Engineer: The target is a bacterial carboxymuconolactone decarboxylase-like domain-containing protein, with this sequence: MPETKVHDLESAPDGSKPLLENSIKSFGRLPSLHGVMAESPGLLEGYQRLHRLAIDGTAFSPDERTVVWMTVNVANACHYCVPAHTAIAHGEKIDQDIIDALRDETPLPNEKLESLRAFTLAVRDAHGRPTAEEIQRFEDAGYGTRAILDVILILAQKVMSNYTNAIFDTPTDDAFAKFAWTPKAERAA

The starting design is an 87-residue minibinder: SDEEEEEEQRELLEEIREDMEEDGVDEDDIEGAIERLERFHPDELIYLAMKFEFADAEGKKALAEALQGMDDDEVYEEIDDARYMSV

Modelled complex:
């Protein structure tokens, strides 16, 4: 198991220092995820850019973006990202029943959001090869080619963070501790 | 409505104040920061509230001190930075 190294501004590679300075400015502290990614300046920068594109570059509403983000985080069992994105969802005033349904894998409050979750999982679980029936159900719910591609964008984004956190056991930031989460499969039998 | 927006603004400013108080930010800096933020819309303040909630005590103190000297464009830059918090 690789030793976890959470860089700070002093320890980080030179290529990551400007990225970490911006993180501190943006957050008021350095997120542990960015400290881990900083060993690879390209990964850190790529992740930061894809996050901006998930917000500005997709056609998803805040509700829809939250559904796709949390669906991937939960499916990948990311102990770091689920609390962090729960905090973001609360700050953006996403309805609590949506947040709860995503975290607990229970039904979402409307069928369109449920179809978005289902399609996101279908793409992830089949490594980009959902069935024709799964595609048709997504389209029947009112989504098109743009939404299919935007799901792929967010899947790529969350691979960067979810895999980093899984491999390095990224420490949870104190600010997110109140939203701690355990994967459903790992909860007590 | 304007009344609902004013209520939401007050709630967000109170959240920001409470976060600073809990981490021991100096009272004069808290008051100066809140006064600076009173002219911003709830849709803008929500991102600053997220930033104050996430920041540690040193970050909260630094932001509260900085806000007192910012013009509106500089505050909008802080809001924009907070909107794209990549976690």
């Amino acid at each position: 198991m690789p030793e976890t190294k959470v860089h700070d501004l002093e320890s980080a590679p030179d290529g990551s220092k400007p990225l970490l300075e911006n993180s501190i400015k943006s957050f008021g502290r350095l997120p542990s995820l960015h400290g881990v990614m900083a060993e690879s300046p390209g990964l850190l920068e790529g992740y930061q850019r894809l996050h901006r594109l998930a917000i500005d570059g997709t056609a998803f509403s805040p509700d829809e973006r939250t559904v796709v983000w949390m669906t991937v985080n939960v499916a990948n069992a990311c102990h770091y990202c689920v609390p962090a994105h729960t905090a973001i969802a609360h700050g953006e005033k996403i309805d609590q029943d949506i947040i709860d349904a995503l975290r607990d894998e229970t039904p979402l409050p409307n069928e369109k959001l449920e179809s978005l979750r289902a399609f996101t999982l279908a793409v992830r679980d089949a490594h980009g090869r959902p069935t024709a029936e799964e595609i048709q159900r997504f389209e029947d719910a009112g989504y098109g080619t743009r939404a299919i591609l935007d799901v792929i964008l967010i899947l790529a984004q969350k691979v960067m963070s979810n895999y980093t956190n899984a491999i390095f056991d990224t420490p949870t930031d104190d600010a997110f501790a109140k939203f701690a989460w355990t994967p459903k499969a790992e909860r007590a039998a | 409505s304007d009344e609902e927006e004013e209520e939401e603004q007050r709630e967000l400013l109170e959240e920001i104040r409470e976060d600073m108080e809990e981490d021991g930010v100096d009272e004069d800096d808290i008051e100066g920061a809140i006064e600076r933020l009173e002219r911003f819309h709830p849709d803008e303040l929500i991102y600053l509230a997220m930033k104050f909630e996430f920041a540690d005590a040193e970050g909260k103190k630094a932001l509260a001190e900085a806000l007192q000297g910012m013009d509106d464009d500089e505050v909008y830059e802080e809001i924009d930075d907070a909107r794209y918090m990549s976690v």

Analyst: Nothing here is measured; all structures and outcomes come from a structure prediction model.

Engineer: Evaluate the binder edit G24D: better binder, worse binder, or equivalent?

Analyst: Equivalent, by prediction. Binder position 24 sits in a loop, where neither glycine nor aspartate keeps steady contact with the target, so the added charge has no apparent partner. The starting design stays.

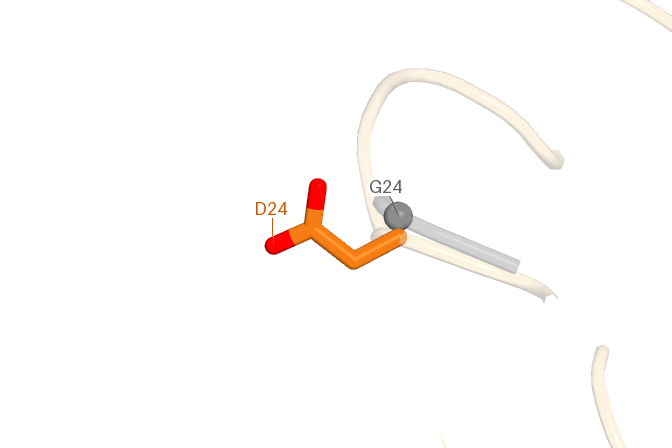
G24D, with no target residue near enough to draw; close-ups show old side chains in gray, new ones in orange and target residues in blue. These views use one predicted model apiece and draw its polar contacts as dashes; only those that persist from model to model count as bonds in the text.

Engineer: Would D81G+Y84S bind any differently from the starting design?

Analyst: No, essentially no differently in the model. Binder Asp81, in helix 5, forms a salt bridge with target Lys25 and rests against Ser26, whereas glycine only grazes target Ser26 and Phe27. In the binder's tail, Tyr84 lies against target Arg52, Ile55 and Asp56, hydrogen bonding to Asp56; serine just hydrogen bonds to Arg52. That bond and a new contact between binder Tyr47 and target Glu92 may offset the losses. Neither edit is kept.

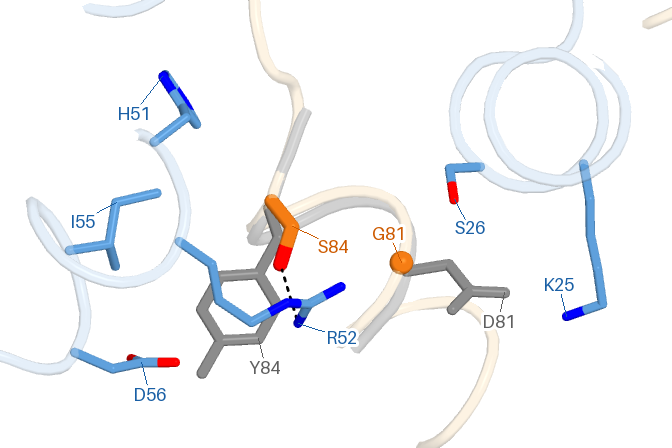
D81G+Y84S, with target Lys25, Ser26, Arg52, Ile55 and Asp56.

Engineer: Would S86A bind better or worse than the best design so far?

Analyst: Neither; it is predicted to be about the same. Binder Ser86, in the tail, hydrogen bonds to target His34 through both side chain and backbone, and touches target Tyr47 and His51. Alanine loses only the side-chain bond and adds contact with target Gln48, suggesting that the hydroxyl is dispensable. Serine stays.

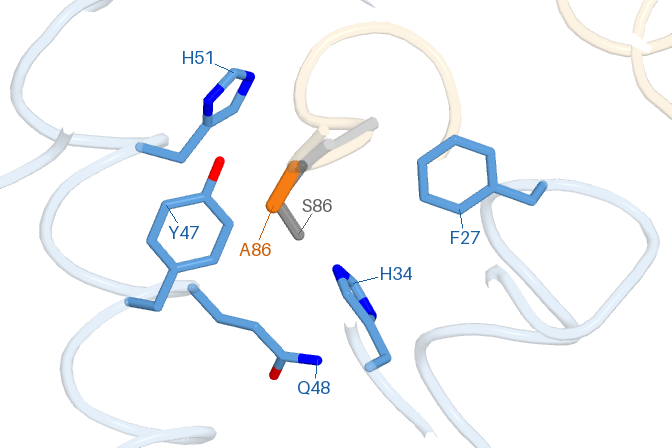
S86A, with target His34, Tyr47, Gln48 and His51.

Engineer: Can you tell me how binding shifts, if at all, with D56R+R83E?

Analyst: Predicted binding shifts sharply downward. Beforehand, binder loop residue Asp56 rests against target Arg29, and binder Arg83 in helix 5 forms a salt bridge with the target's own Asp56. The variant cannot be placed reliably, so its contacts are unknown. Each reversal would plausibly bring like charges together, but their effects cannot be separated. Both are dropped.

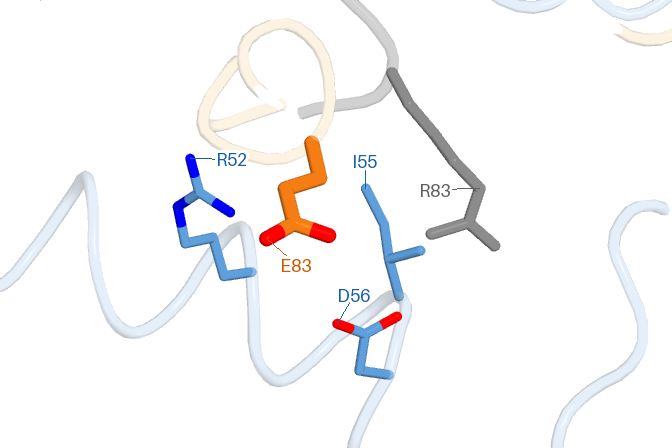
R83E laid onto the earlier design's pose, with target Arg52, Ile55 and Asp56.

Engineer: Sort R83Y+Y84S into one of three bins: stronger binder, weaker binder, or no change.

Analyst: Weaker binder, as modelled. Binder Tyr83 replaces the salt bridge to target Asp56 with a hydrogen bond and leans on target Ile55. Binder Ser84 still touches target Arg52 but gives up Ile55 and Asp56. A new salt bridge from binder Asp80 to target Arg52 apparently fails to compensate. Y84S also appears in a neutral pair, which casts suspicion on R83Y or the combination. Neither is kept.

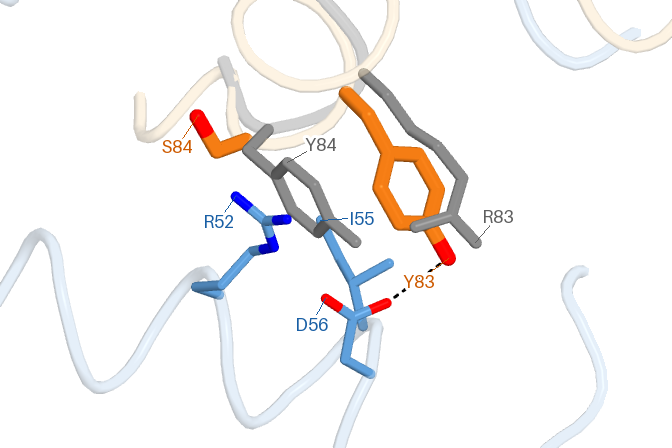
R83Y+Y84S, with target Arg52, Ile55 and Asp56.

Engineer: Classify E44D as affinity-enhancing, affinity-reducing, or neutral.

Analyst: Neutral, in the prediction. The edit shortens a side chain in binder helix 3 while preserving its charge, and neither version steadily touches the target. The starting design remains the best so far.

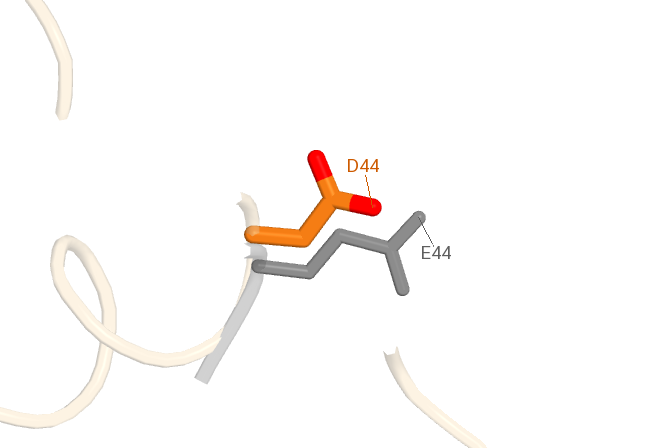
E44D, with no target residue close enough to draw.

Engineer: Evaluate D81Y: better, worse, or equivalent?

Analyst: A better binder, by prediction. In helix 5, binder Tyr81 gives up aspartate's salt bridge but still lies against target Lys25, and gains a backbone hydrogen bond to target Ser26. Binder Met85 also picks up contact with target Ile88. An aromatic ring can cover the hydrocarbon stretch of a lysine, which may be worth more here than pairing with its charge. D81Y is carried forward.

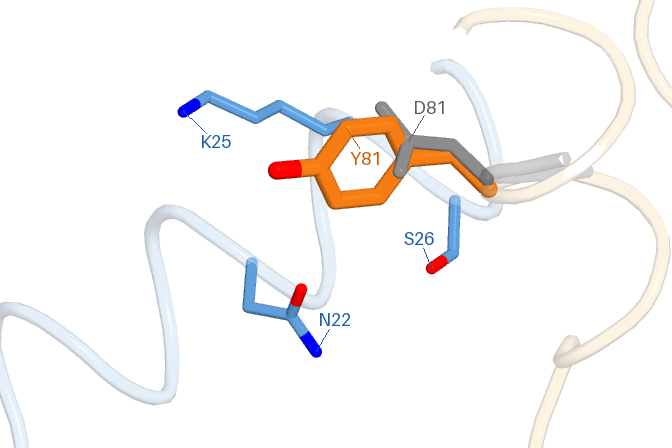
D81Y, with target Asn22, Lys25 and Ser26.

Engineer: Would adding G24D to this design leave it binding any differently?

Analyst: No, essentially no differently in the model. As before, neither glycine nor aspartate in this binder loop makes lasting contact with the target. The edit is left out.

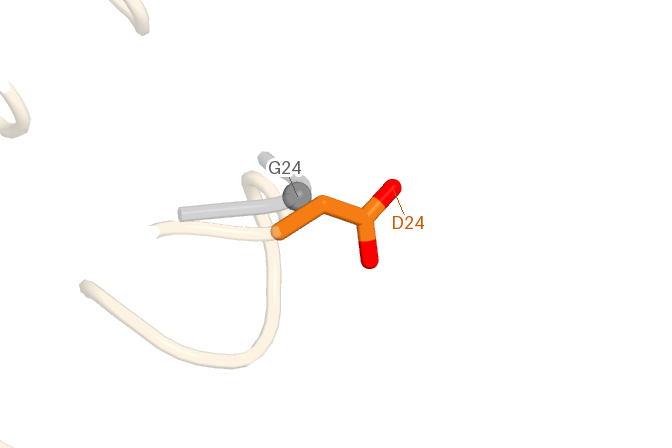
G24D on the D81Y design, with no target residue within drawing range.

Engineer: Would L12I+Y81F bind better or worse than the best design so far?

Analyst: Neither; expected binding is about the same. Binder Leu12 in helix 1 only brushes target Lys93, and isoleucine has no steady contact. Binder Phe81 retains the contact with target Lys25 and the backbone bond to Ser26, and adds target Asn22. Elsewhere, binder Tyr47 gains a hydrogen bond to target Glu92. The ring at 81 seems to matter more than its hydroxyl. Binder Leu12 and Tyr81 stay.

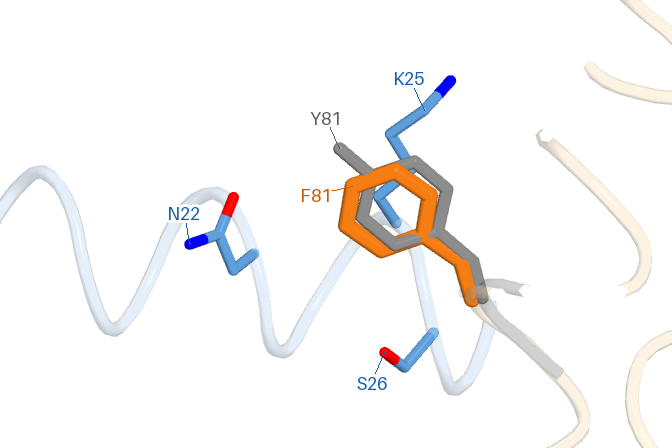
Y81F, with target Asn22, Lys25 and Ser26.

Engineer: How does binding shift, if at all, with S86L+V87Y?

Analyst: It shifts far downward in the prediction. Binder Leu86 loses serine's hydrogen bonds to target His34 and instead meets target Asn22, Ser26, Gln48 and Arg52, with a backbone bond to Ser26. At the binder's tip, Tyr87 keeps much of valine's contact, including target Phe27, Ala84, Ile88 and Phe176, and adds hydrogen bonds to target Tyr80 and Asp173. Binder Tyr84 loses target Ile55. The extra bulk probably displaces part of the tail, though neither edit is isolated. Both are dropped.

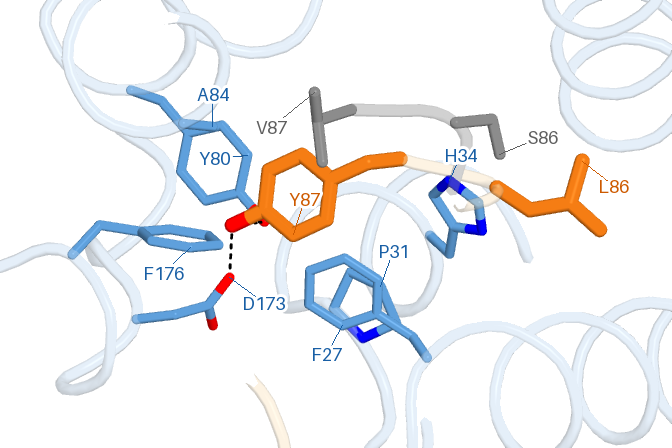
S86L+V87Y, with target Phe27, His34, Tyr80, Asp173 and Phe176.

Engineer: Which bin fits I46K+M85P: stronger, weaker, or no change?

Analyst: Stronger binder, as computed. In helix 3, binder Ile46 only skims target Gly91, Glu92 and Lys93, and lysine skims Gly91 and Glu92. In the tail, binder Pro85 loses methionine's contact with target Ser26 but keeps Phe27, Ile88 and the backbone bond to His51. Binder Ser86 gains target Gln48, while binder Val87 gains target Pro31 and Tyr80 and loses His85. Proline restricts the backbone and may hold the tail in a suitable shape, while lysine may suit the nearby glutamate. Neither can take sole credit, and both are carried forward.

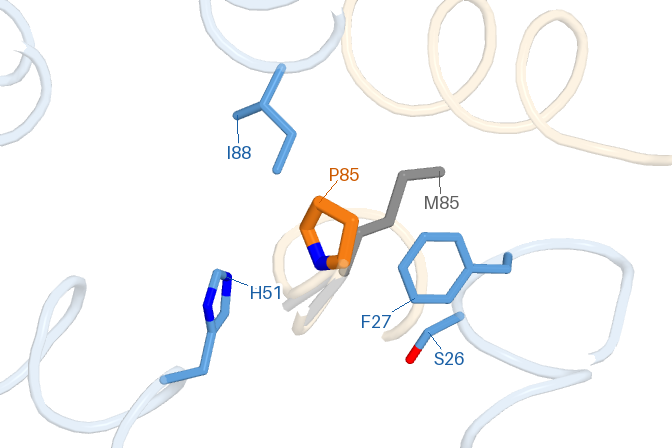
M85P, with target Ser26, Phe27, His51 and Ile88.

Engineer: Classify K51D+F54M as affinity-enhancing, affinity-reducing, or neutral.

Analyst: Strongly affinity-reducing, by prediction. Both positions are in binder helix 3. Lys51 hydrogen bonds to the backbone of target Lys25 and touches Ser26 and Phe27. Binder Phe54 nestles among target Phe27, Ala87, Ile88 and Phe176, with a backbone bond to Arg29. The model finds no trustworthy arrangement for the variant. Aspartate's side chain cannot donate lysine's hydrogen bond, and methionine lacks a ring for that hydrophobic patch, so either could contribute. Neither is kept.

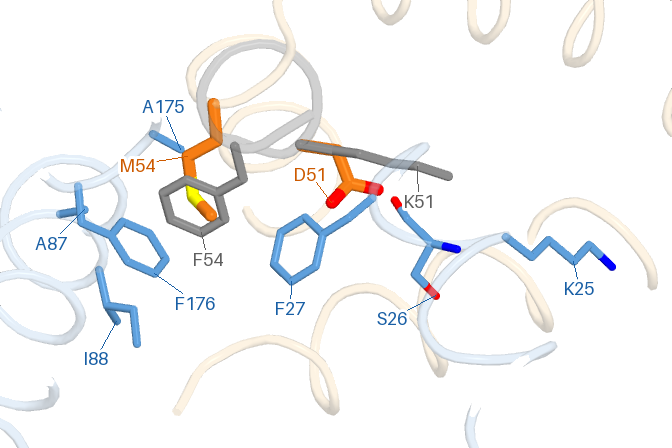
K51D+F54M, with target Lys25, Ser26, Phe27, Ile88 and Phe176.

Engineer: Evaluate F54I+G59L: better binder, worse binder, or equivalent?

Analyst: A far worse binder, in the model. Its placement is too uncertain to give new contacts. Branched isoleucine may fit poorly where binder Phe54 meets target Phe27 and Phe176. But binder Gly59 in helix 4 lightly touches target Gly28, and leucine could crowd that approach. Both edits are dropped.

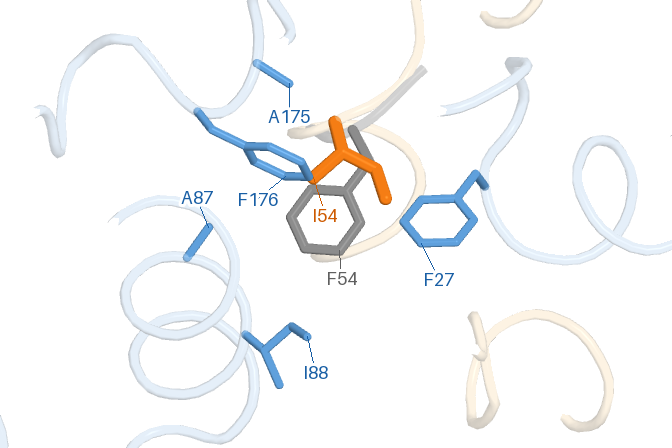
F54I laid onto the earlier design's pose, with target Phe27, Ala87, Ile88 and Phe176.

Engineer: Would Y84R bind any differently from the best design so far?

Analyst: Yes, much more weakly, by prediction. Binder Arg84 still touches target Arg52 and Ile55, and turns tyrosine's hydrogen bond with target Asp56 into a salt bridge. Binder Lys46 and Tyr47 gain contact with target Glu92, while binder Ser86 loses target Gln48. These contacts do not explain so large a drop. Repulsion from target Arg52 is one possibility, and would fit uncharged serine being tolerated here in one pairing. Tyrosine stays.

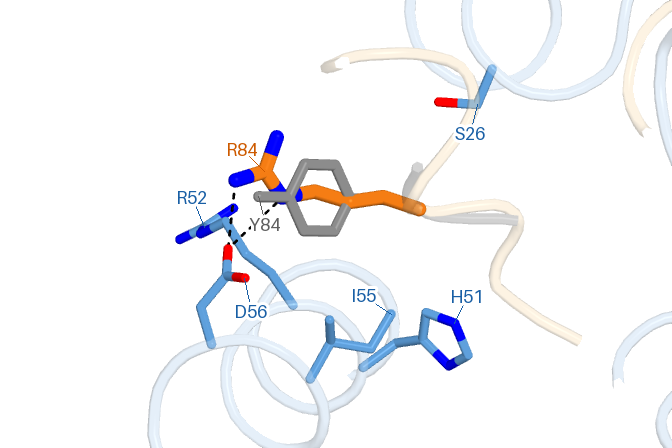
Y84R, with target Arg52, Ile55 and Asp56.

Engineer: Would V87A bind better or worse than the best design so far?

Analyst: Neither; computed binding is about the same. Alanine at the binder's tip loses valine's contacts with target Phe27, Pro31, Tyr80 and Ala84, but preserves the backbone bonds to target Tyr47 and Lys158. Binder Lys51 trades target Ser26 for Gly28, and binder Ser86 loses target Gln48. The terminal backbone may matter more than its side chain. Valine stays.

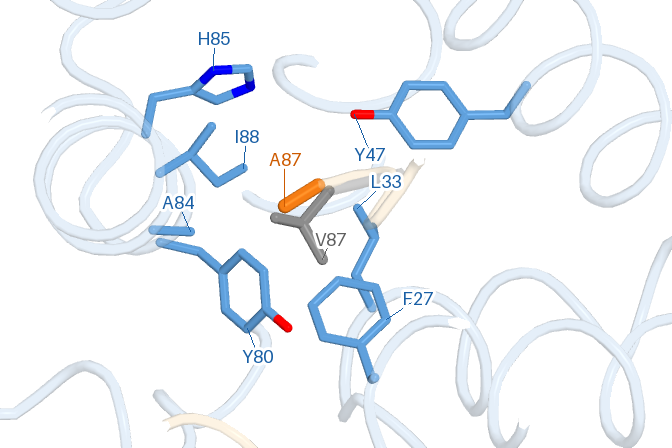
V87A, with target Phe27, Tyr47, Tyr80 and Ala84.

Engineer: Can you tell me how binding shifts, if at all, with S86A on the current design?

Analyst: It doesn't shift appreciably in the prediction. Binder Ala86 again loses the side-chain bond to target His34, while keeping the backbone bond and the contacts with target Tyr47, Gln48 and His51. A small residue seems sufficient. The edit is not kept.

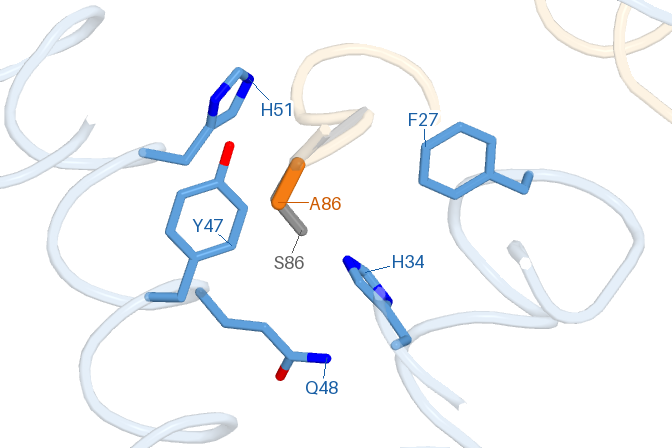
S86A, with target Phe27, His34, Tyr47, Gln48 and His51.

Engineer: Which design is best overall?

Analyst: The one carrying I46K+D81Y+M85P, which has a confidently modelled interface and is predicted to bind far better than the start: SDEEEEEEQRELLEEIREDMEEDGVDEDDIEGAIERLERFHPDELKYLAMKFEFADAEGKKALAEALQGMDDDEVYEEIDYARYPSV

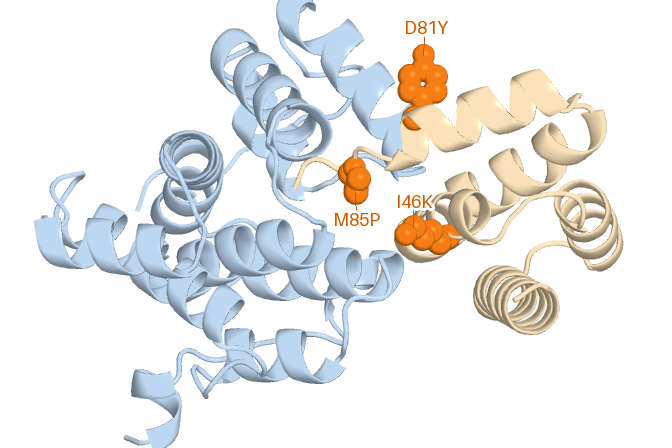
The whole final complex, with the target pale blue, the binder pale orange and the I46K+D81Y+M85P side chains as orange spheres.

Engineer: What does this target want from a binder?

Analyst: The predictions favor an interface carried by binder helix 3, the end of helix 5 and the tail. In helix 3, Met50 and Phe54 cover hydrophobic surface around target Ile88, binder Lys51 bonds to the target backbone, and binder Glu53 pairs with target Lys178. Lysine at 51 and an aromatic ring at 54 look worth preserving, though the evidence comes from paired edits.

At binder position 81, the predictions favor an aromatic ring against target Lys25. In the tail, they favor an uncharged residue such as tyrosine at 84, proline at 85 in company with lysine at 46, serine or alanine at 86, and valine or alanine at 87. Those small end residues preserve backbone bonds to target His34, Tyr47 and Lys158.

They argue against arginine at binder position 84, enlarging 86 and 87 together, reversing the charges at 56 and 83 together, and R83Y+Y84S. An added hydrogen bond or salt bridge does not by itself improve predicted binding; the side chain also has to suit the space and charges around it.